Variants of a minibinder against a putative Pseudovibrio tRNA methyltransferase

The target was a putative tRNA (adenine(37)-N6)-methyltransferase from Pseudovibrio.

Target sequence: MQSLADLRSIGTVTAANGRFQLNIHPEYTPALLHLSDFSHALILWWADQAVTEQDRSTLQFPAPYAKANHEIGTFASRSPARPNPIGLSLVSLLNVDEQSGLITLPYINAEPGTPLLDIKPYFPASDKVEQSNGPDWCKHWPQSYEASADFNWTAEFT

Starting binder sequence: PTREELIAKYEQFLADLAARDPHEEKNRRAANAEFIDIFADAIESKSAEDQKRDLREVVKVAFEVKRLANDKPEEGFKLRADFLRKVIQ

Computed backbone of the complex, before any changes:
């Protein structure tokens, strides 16, 4: 098994009163400069509840989605059980306090207490695909970030 | 907070907006931080369904106030104030 340099946690997820915050460690708050100019960002986080050797050795799933009746490779899924349990979330930035390191979000699909790894601003030139295709089992999923808020995700997983 | 405390916080927010020059970036940042703080207080006791609805709407407001910042920042102040009045009701 080949290893890489250690990752650094830059903060944690917290939640209260129907909203989420990212708490950035004080040593990294200088890196937030001008992040408040963006409406959206990509958050990389560590799925620390999926880090057993078994989880990290997972390379296929028998049928992880309701409308897929076949094996799916880990890299064709977003399951946290994977060689490097890195989560990726697109988020709206409601407020970025560059001094305190508090970032307020309407939602993130990481549990409170989850370690953060990195933040990247959303760049349409890099991150937006006007038309995409995928397998039949997900073709009925919302086609934009905004449309996802009203979709029933519970019925889509096994 | 109590409803009386929330209304008082909202009225102080309106007074601060009226006293601040919206063309100063520091004032827009302070207004935004106060806006989100009052919003969080306003939805604290609401049902999960109502919180989700209000969160979807505040995302739209947050987007619009950023679009207005360079050209019509005073409209951004008004948009925040009008939205909070609606959420607090």
């Amino acid at each position: 098994m080949q290893s890489l340099a250690d990752l650094r946690s830059i903060g944690t997820v917290t939640a209260a009163n129907g909203r989420f915050q990212l708490n950035i460690h004080p040593e990294y708050t200088p890196a937030l400069l001008h992040l408040s100019d963006f409406s959206h960002a990509l958050i990389l986080w560590w799925a620390d509840q999926a880090v057993t050797e078994q989880d990290r050795s997972t390379l296929q799933f028998p049928a992880p989605y309701a409308k897929a009746n076949h094996e799916i490779g880990t890299f064709a899924s977003r399951s946290p059980a994977r060689p490097n349990p890195i989560g990726l979330s697109l988020v709206s930035l409601l407020n970025v306090d560059e001094q305190s390191g508090l970032i307020t979000l309407p939602y993130i699909n990481a549990e409170p207490g989850t370690p953060l790894l990195d933040i990247k601003p959303y760049f349409p030139a890099s991150d937006k695909v006007e038309q995409s295709n995928g397998p039949d089992w997900c073709k009925h999923w919302p086609q934009s970030y905004e449309a996802s808020a009203d979709f029933n995700w519970t019925a889509e997983f096994t | 907070p109590t409803r009386e405390e929330l209304i008082a916080k909202y009225e102080q927010f309106l007074a601060d907006l009226a006293a601040r020059d919206p063309h100063e970036e520091k004032n827009r940042r302070a207004a935004n931080a106060e806006f989100i703080d009052i919003f969080a207080d306003a939805i604290e006791s609401k049902s999960a369904e109502d919180q989700k609805r209000d969160l979807r709407e505040v995302v739209k407001v947050a987007f619009e106030v950023k679009r207005l910042a360079n050209d019509k920042p005073e409209e951004g102040f008004k948009l925040r104030a009008d939205f909070l009045r609606k959420v607090i009701q």

Nothing was measured in a laboratory: every structure was predicted, and each effect was judged from the modelled interface.

The first mutant changed the starting binder, the initial reference, by Phe63Thr. In helix 3, Phe63 had only grazed target Ser39. Predicted affinity increased greatly, and this mutant became the reference. Thr63 rested against Ser39, and binder Ala62 gained contact with target Leu94, suggesting that the bulky ring had kept the helix from settling.

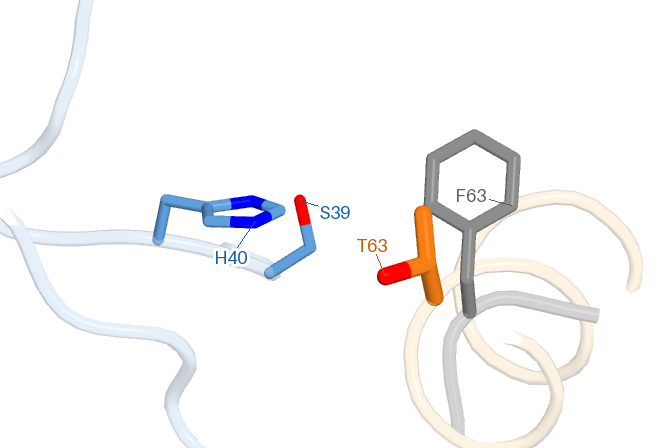
Phe63Thr near target Ser39 and His40, with the old side chain gray, the new one orange and target residues blue. In every panel, a dashed line is a polar contact in that particular model; the discussion ignores those that don't recur across predictions.

Ala33Leu + Ile36Val + Glu44Met + Ala62Lys spanned helices 2 and 3. Ile36 had lain against target Leu94, Asn95 and Thr104, and Ala62 against Leu94, while Ala33 and Glu44 had skimmed target Asn95 and Asn17, respectively. The combination was computed to be highly unfavorable. The binder could not be placed reliably, so no contacts explained the result.

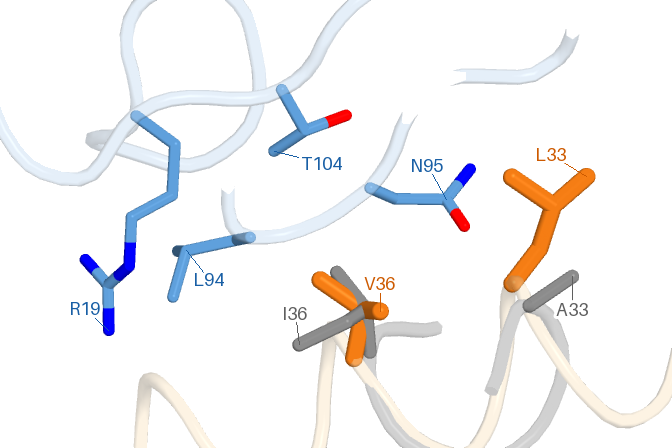
Ile36Val and Ala33Leu beside target Arg19, Leu94, Asn95 and Thor104.

Ala62Asn put a polar amide where a methyl group had met target Leu94. The modelled interface deteriorated. Asn62 kept that contact and hydrogen-bonded to the backbone of target Leu93, but binder Ala40 left target Arg19. The new bond probably did not repay the cost of burying the amide.

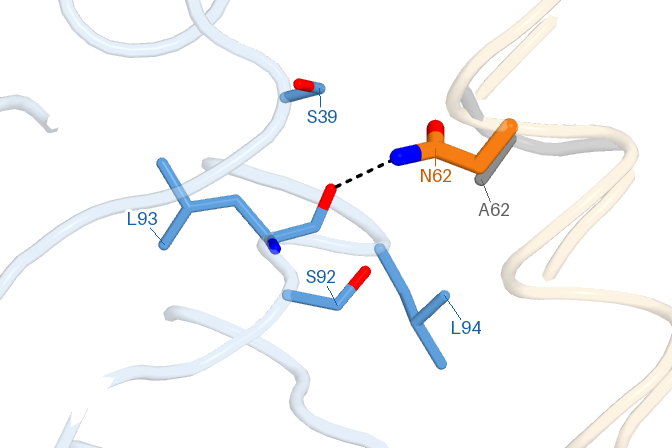
Ala62Asn with target Ser92, Leu93 and Leu94.

Ile36Phe + Glu44Tyr + Arg56Trp + Lys66Tyr introduced aromatic rings. Besides Ile36 on the target's Leu94 patch and the peripheral Glu44, it replaced Arg56, salt-bridged to target Asp150, and Lys66, which had bonded to the backbone of target Ser36 and touched Phe38 and Ser39. These edits were predicted to destabilize the complex severely. No dependable binding geometry emerged, leaving added bulk and lost polar bonds as possible causes.

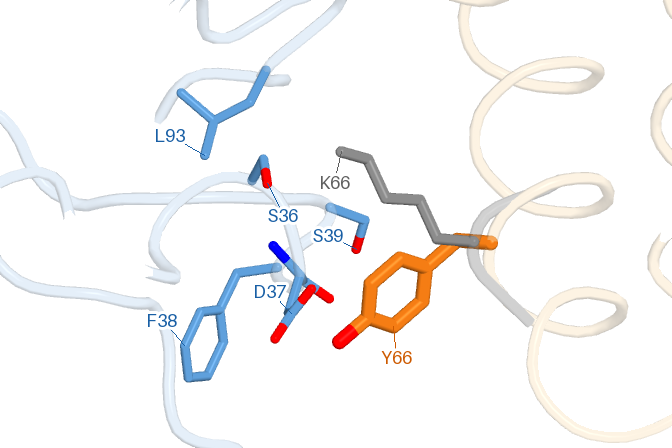
Lys66Tyr overlaid on the reference pose, near target Ser36, Phe38 and Ser39.

Ala62Val enlarged the side chain facing target Leu94. Predicted affinity was essentially unchanged, and the reference was kept. Val62 still met Leu94, and binder Lys66 added hydrogen bonds to the backbone of target Phe38 and Leu93. The site apparently had room for valine, although the added bonds brought no evident benefit.

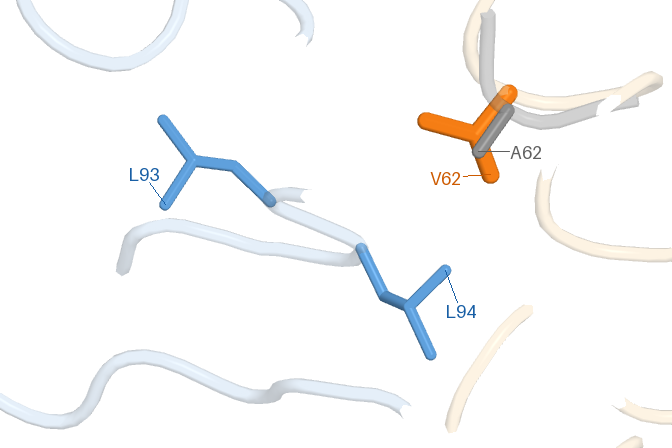
Ala62Val beside target Leu93 and Leu94.

The same edit recurred in Arg29Lys + Leu55Met + Val59Met + Ala62Val. Arg29, in helix 2, had paired with target Glu98; in helix 3, Leu55 had touched target Pro106, and Val59 both Ser92 and Pro106. The modelled interface improved, and all four edits entered the reference. The new residues kept these partners, Met59 also reached target Tyr145, and the extra Lys66 bonds reappeared, though binder Val58 lost target Leu94. Methionine's reach may have helped, but no edit could be credited alone.

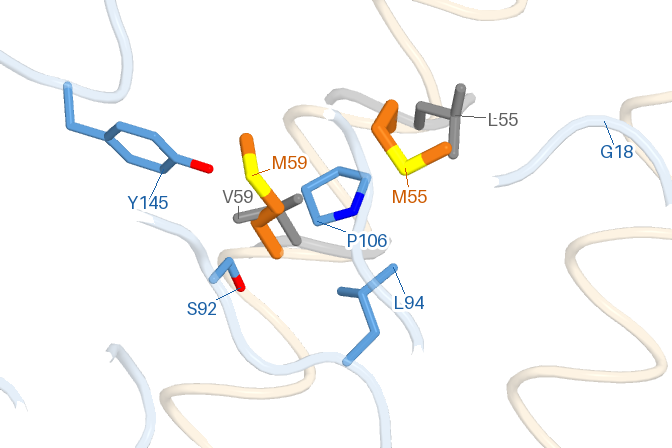
Val59Met and Leu55Met with target Ser92, Pro106 and Tyr145.

Val62Leu lengthened the residue resting on target Leu94. Predicted affinity decreased sharply. Leu62 retained that contact, but binder Met59 lost target Pro106 and Tyr145, and binder Thr63 lost target Ser39. Leucine probably wedged the helix away from a site that accommodated alanine or valine.

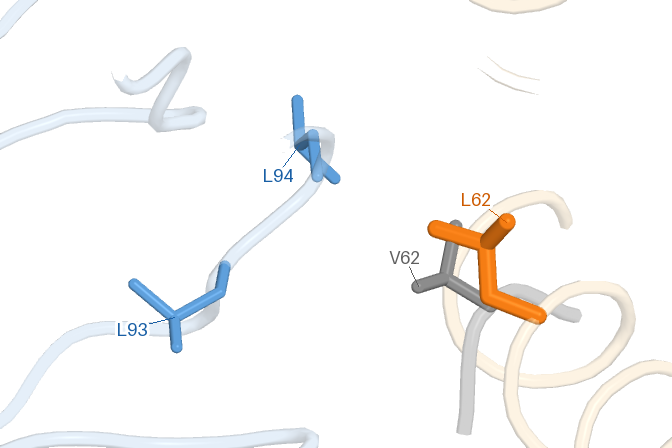
Val62Leu next to target Leu93 and Leu94.

Met59Phe placed a ring where methionine had spanned target Ser92, Pro106 and Tyr145. The edit was computed to be strongly unfavorable. Phe59 lay instead against target His40, Ser92 and Leu94, while binder Thr63 and Lys66 came off target Ser39. The rigid ring seemed unable to follow methionine's path.

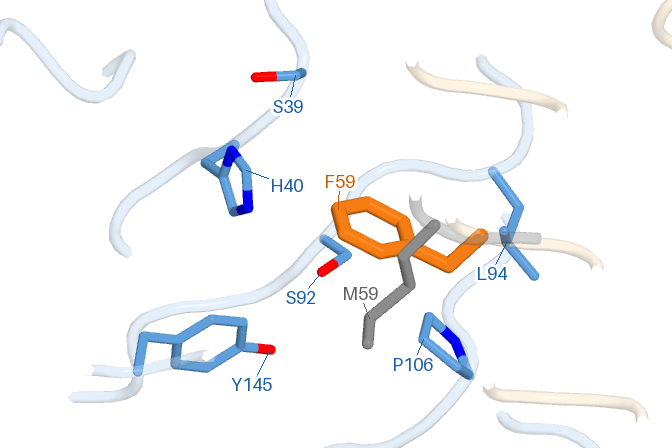
Met59Phe among target His40, Ser92, Leu94, Pro106 and Tyr145.

In helix 2, Ala40Phe replaced a small residue that had touched target Arg19. It was predicted to stabilize the complex and was carried into the reference. Phe40 kept Arg19 and extended to target Leu94 and Thr104, probably covering nonpolar surface that alanine had left open.

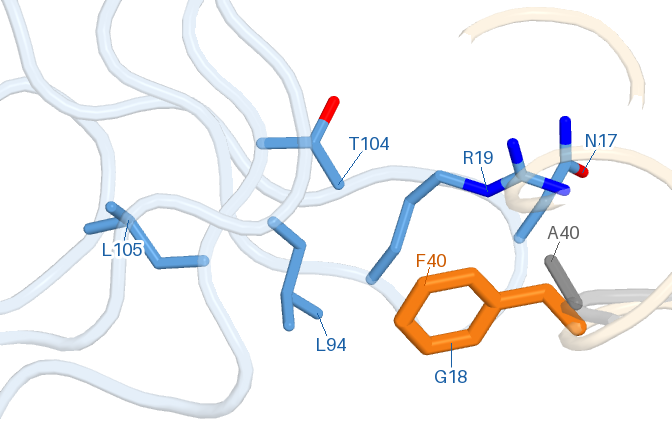
Ala40Phe with target Arg19, Leu94 and Thr104.

Glu25Asp + Ile36Ala + Phe40Met + Arg56Leu exchanged that ring along with Glu25, near the like-charged target Asp37, Ile36, on target Leu94 and Asn95, and Arg56, paired with target Asp150. The modelled interface deteriorated markedly. Ala36 kept only Leu94, Met40 only Arg19, and Leu56 met target Ala149 with no salt bridge, while Asp25 still faced a negative charge. Thinner packing and lost polar bonds, including some from binder Lys66, likely outweighed small gains elsewhere.

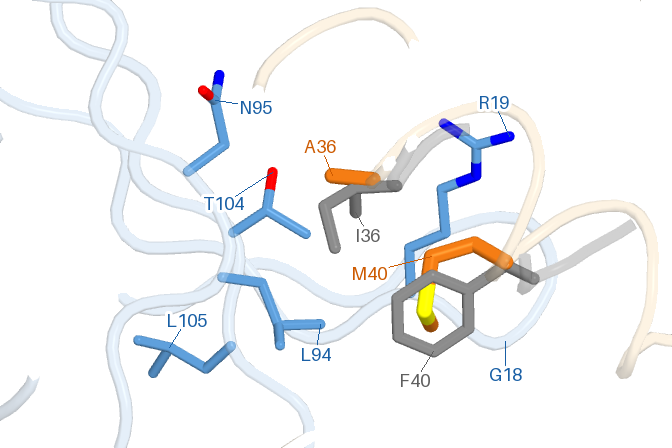
Phe40Met and Ile36Ala near target Arg19, Leu94, Asn95 and Thor104.

Glu25His + Lys29Ile + Asn32Ser + Ile36Met ran along helix 2. Glu25 had sat near target Asp37 and Lys29 had paired with target Glu98. Asn32 had hydrogen-bonded to target Asn95 and the Leu94 backbone, and Ile36 had leaned on both residues. A large decrease in predicted affinity followed. His25 met target His34, but Ile29 formed no salt bridge, Ser32 kept only Asn95, Met36 kept only Leu94, and binder Phe40 lost Leu94. Relieving the charge repulsion apparently could not offset these losses.

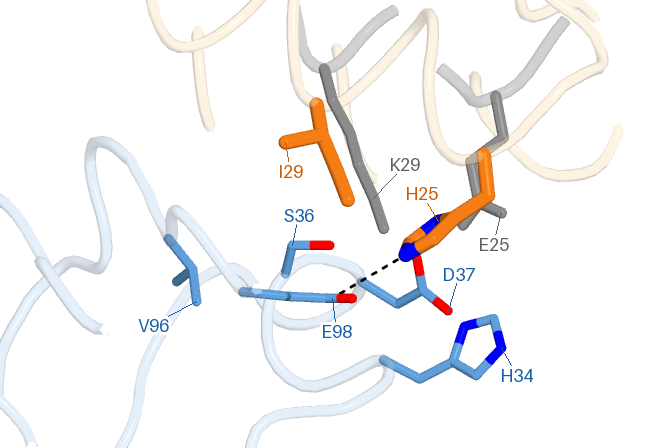
Glu25His and Lys29Ile with target His34, Asp37 and Glu98.

Asp37Lys + Phe40Gln + Met55Gln + Val62Ser reversed the charge of binder Asp37, which had formed a salt bridge with target Arg19, and put polar groups in place of nonpolar ones on target Leu94 and Pro106. The set was computed to be very unfavorable. Lys37 found no lasting partner, Gln40 touched only Arg19, and Ser62 hardly reached the target, although Gln55 bonded to the Pro106 backbone. Losing the ion pair and hydrophobic cover together was the likely cause.

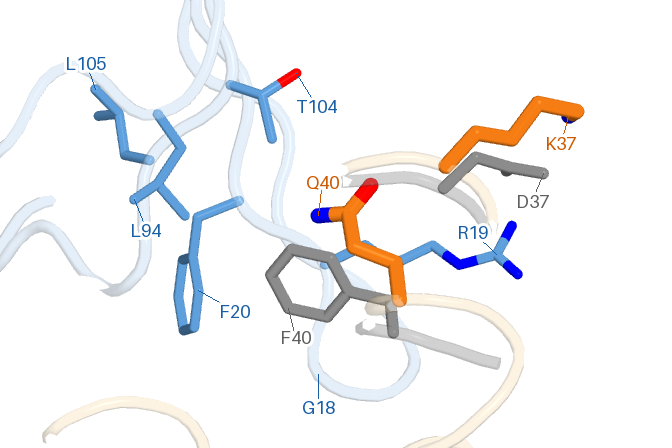
Phe40Gln and Asp37Lys beside target Arg19, Leu94 and Thr104.

Asn32Arg altered only the residue bonded to target Asn95 and the Leu94 backbone. It was predicted to destabilize the complex greatly. Arg32 bonded instead to the backbone of target Ser36, and binder Ile36 lost Asn95. Arginine was probably too long to reproduce the short amide's fit against the target strand.

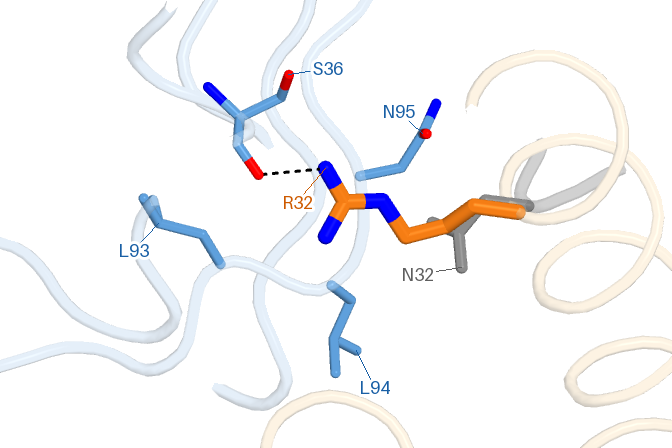
Asn32Arg with target Ser36, Leu94 and Asn95.

Met59Leu substituted a branched side chain for the one touching target Ser92, Pro106 and Tyr145. Predicted affinity decreased. Leu59 kept Pro106 and gained target Leu94 but missed Ser92 and Tyr145, and binder Lys66 lost its bond to target Leu93. As with phenylalanine, shape seemed to matter beyond hydrophobicity.

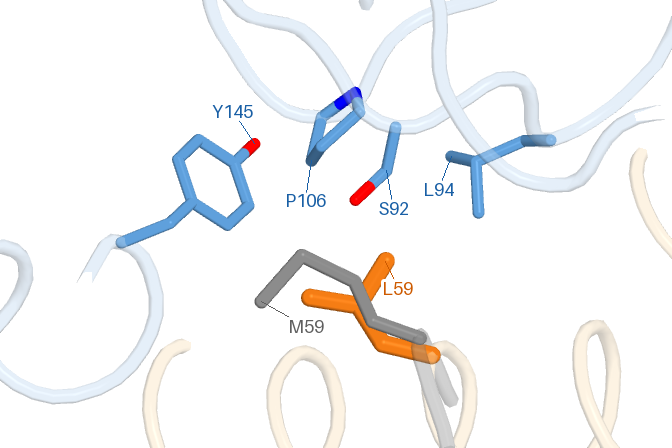
Met59Leu among target Ser92, Leu94, Pro106 and Tyr145.

Lys52Gln removed a helix 3 charge that had only brushed target Asp150. The edit was computed to be about neutral and was not retained. Gln52 stayed at the fringe of target Ala149 and Asp150, where neither side chain appeared to contribute much.

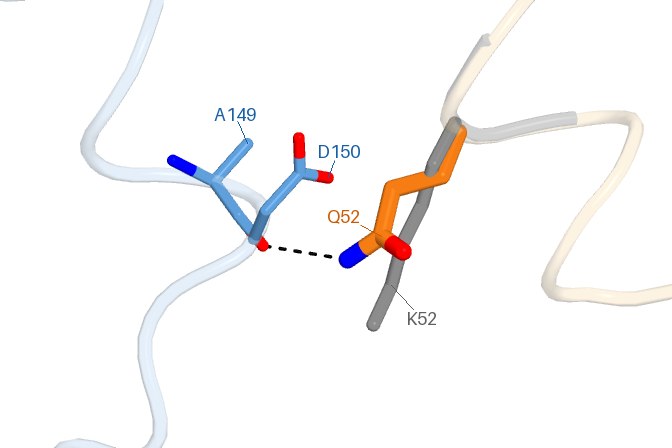
Lys52Gln near target Ala149 and Asp150.

Lys29Tyr + Asp37Ile + Lys52Arg + Lys66Gly changed the binder's partners for target Glu98 and Arg19, the marginal Lys52, and the lysine bonded to the backbone of target Ser36, Phe38 and Leu93. The modelled interface deteriorated severely. Tyr29 lay on Ser36 and hydrogen-bonded to target Asp37, but Ile37 scarcely met Arg19, and Arg52 and Gly66 made no persistent contact. The lost salt bridges and backbone bonds probably mattered, and glycine may also have loosened the helix.

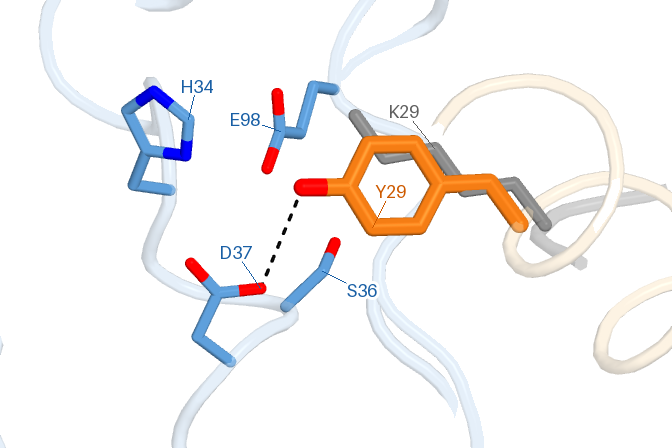
Lys29Tyr with target Ser36, Asp37 and Glu98.

The best design overall carried Arg29Lys + Ala40Phe + Leu55Met + Val59Met + Ala62Val + Phe63Thr. Its interface was modelled with confidence, and its predicted affinity was far above that of the start.

Final binder sequence: PTREELIAKYEQFLADLAARDPHEEKNRKAANAEFIDIFFDAIESKSAEDQKRDMREVMKVVTEVKRLANDKPEEGFKLRADFLRKVIQ

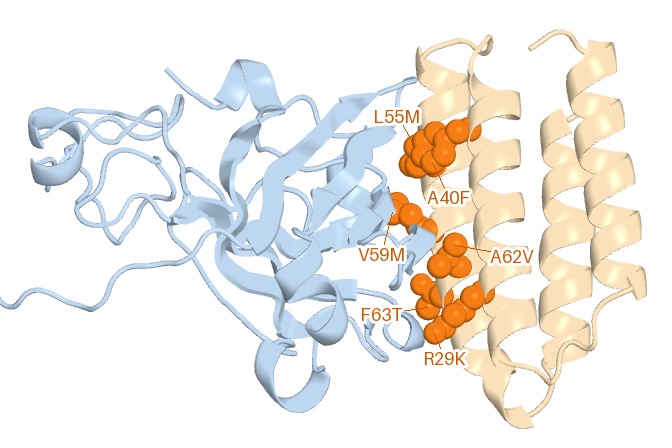
The final complex, with the target pale blue, the binder pale orange and side chains that differ from the start as orange spheres.

The predictions favored a binder that covered target Leu94 with Ile36, a large Phe40 and a small nonpolar alanine or valine at 62. Nearby, they favored a flexible Met59 reaching target Pro106 and Tyr145, accompanied by a nonpolar residue at 55, and a compact Thr63 on target Ser39. Around this core, binder Asn32 and Lys66 bonded to the target backbone, while binder Lys29, Asp37 and Arg56 paired with target Glu98, Arg19 and Asp150, respectively; of these polar positions, only 32 was tested alone. The predictions disfavored leucine or asparagine at 62, phenylalanine at 63, phenylalanine or leucine at 59, arginine at 32, and combinations that thinned the hydrophobic core or stripped away its polar anchors.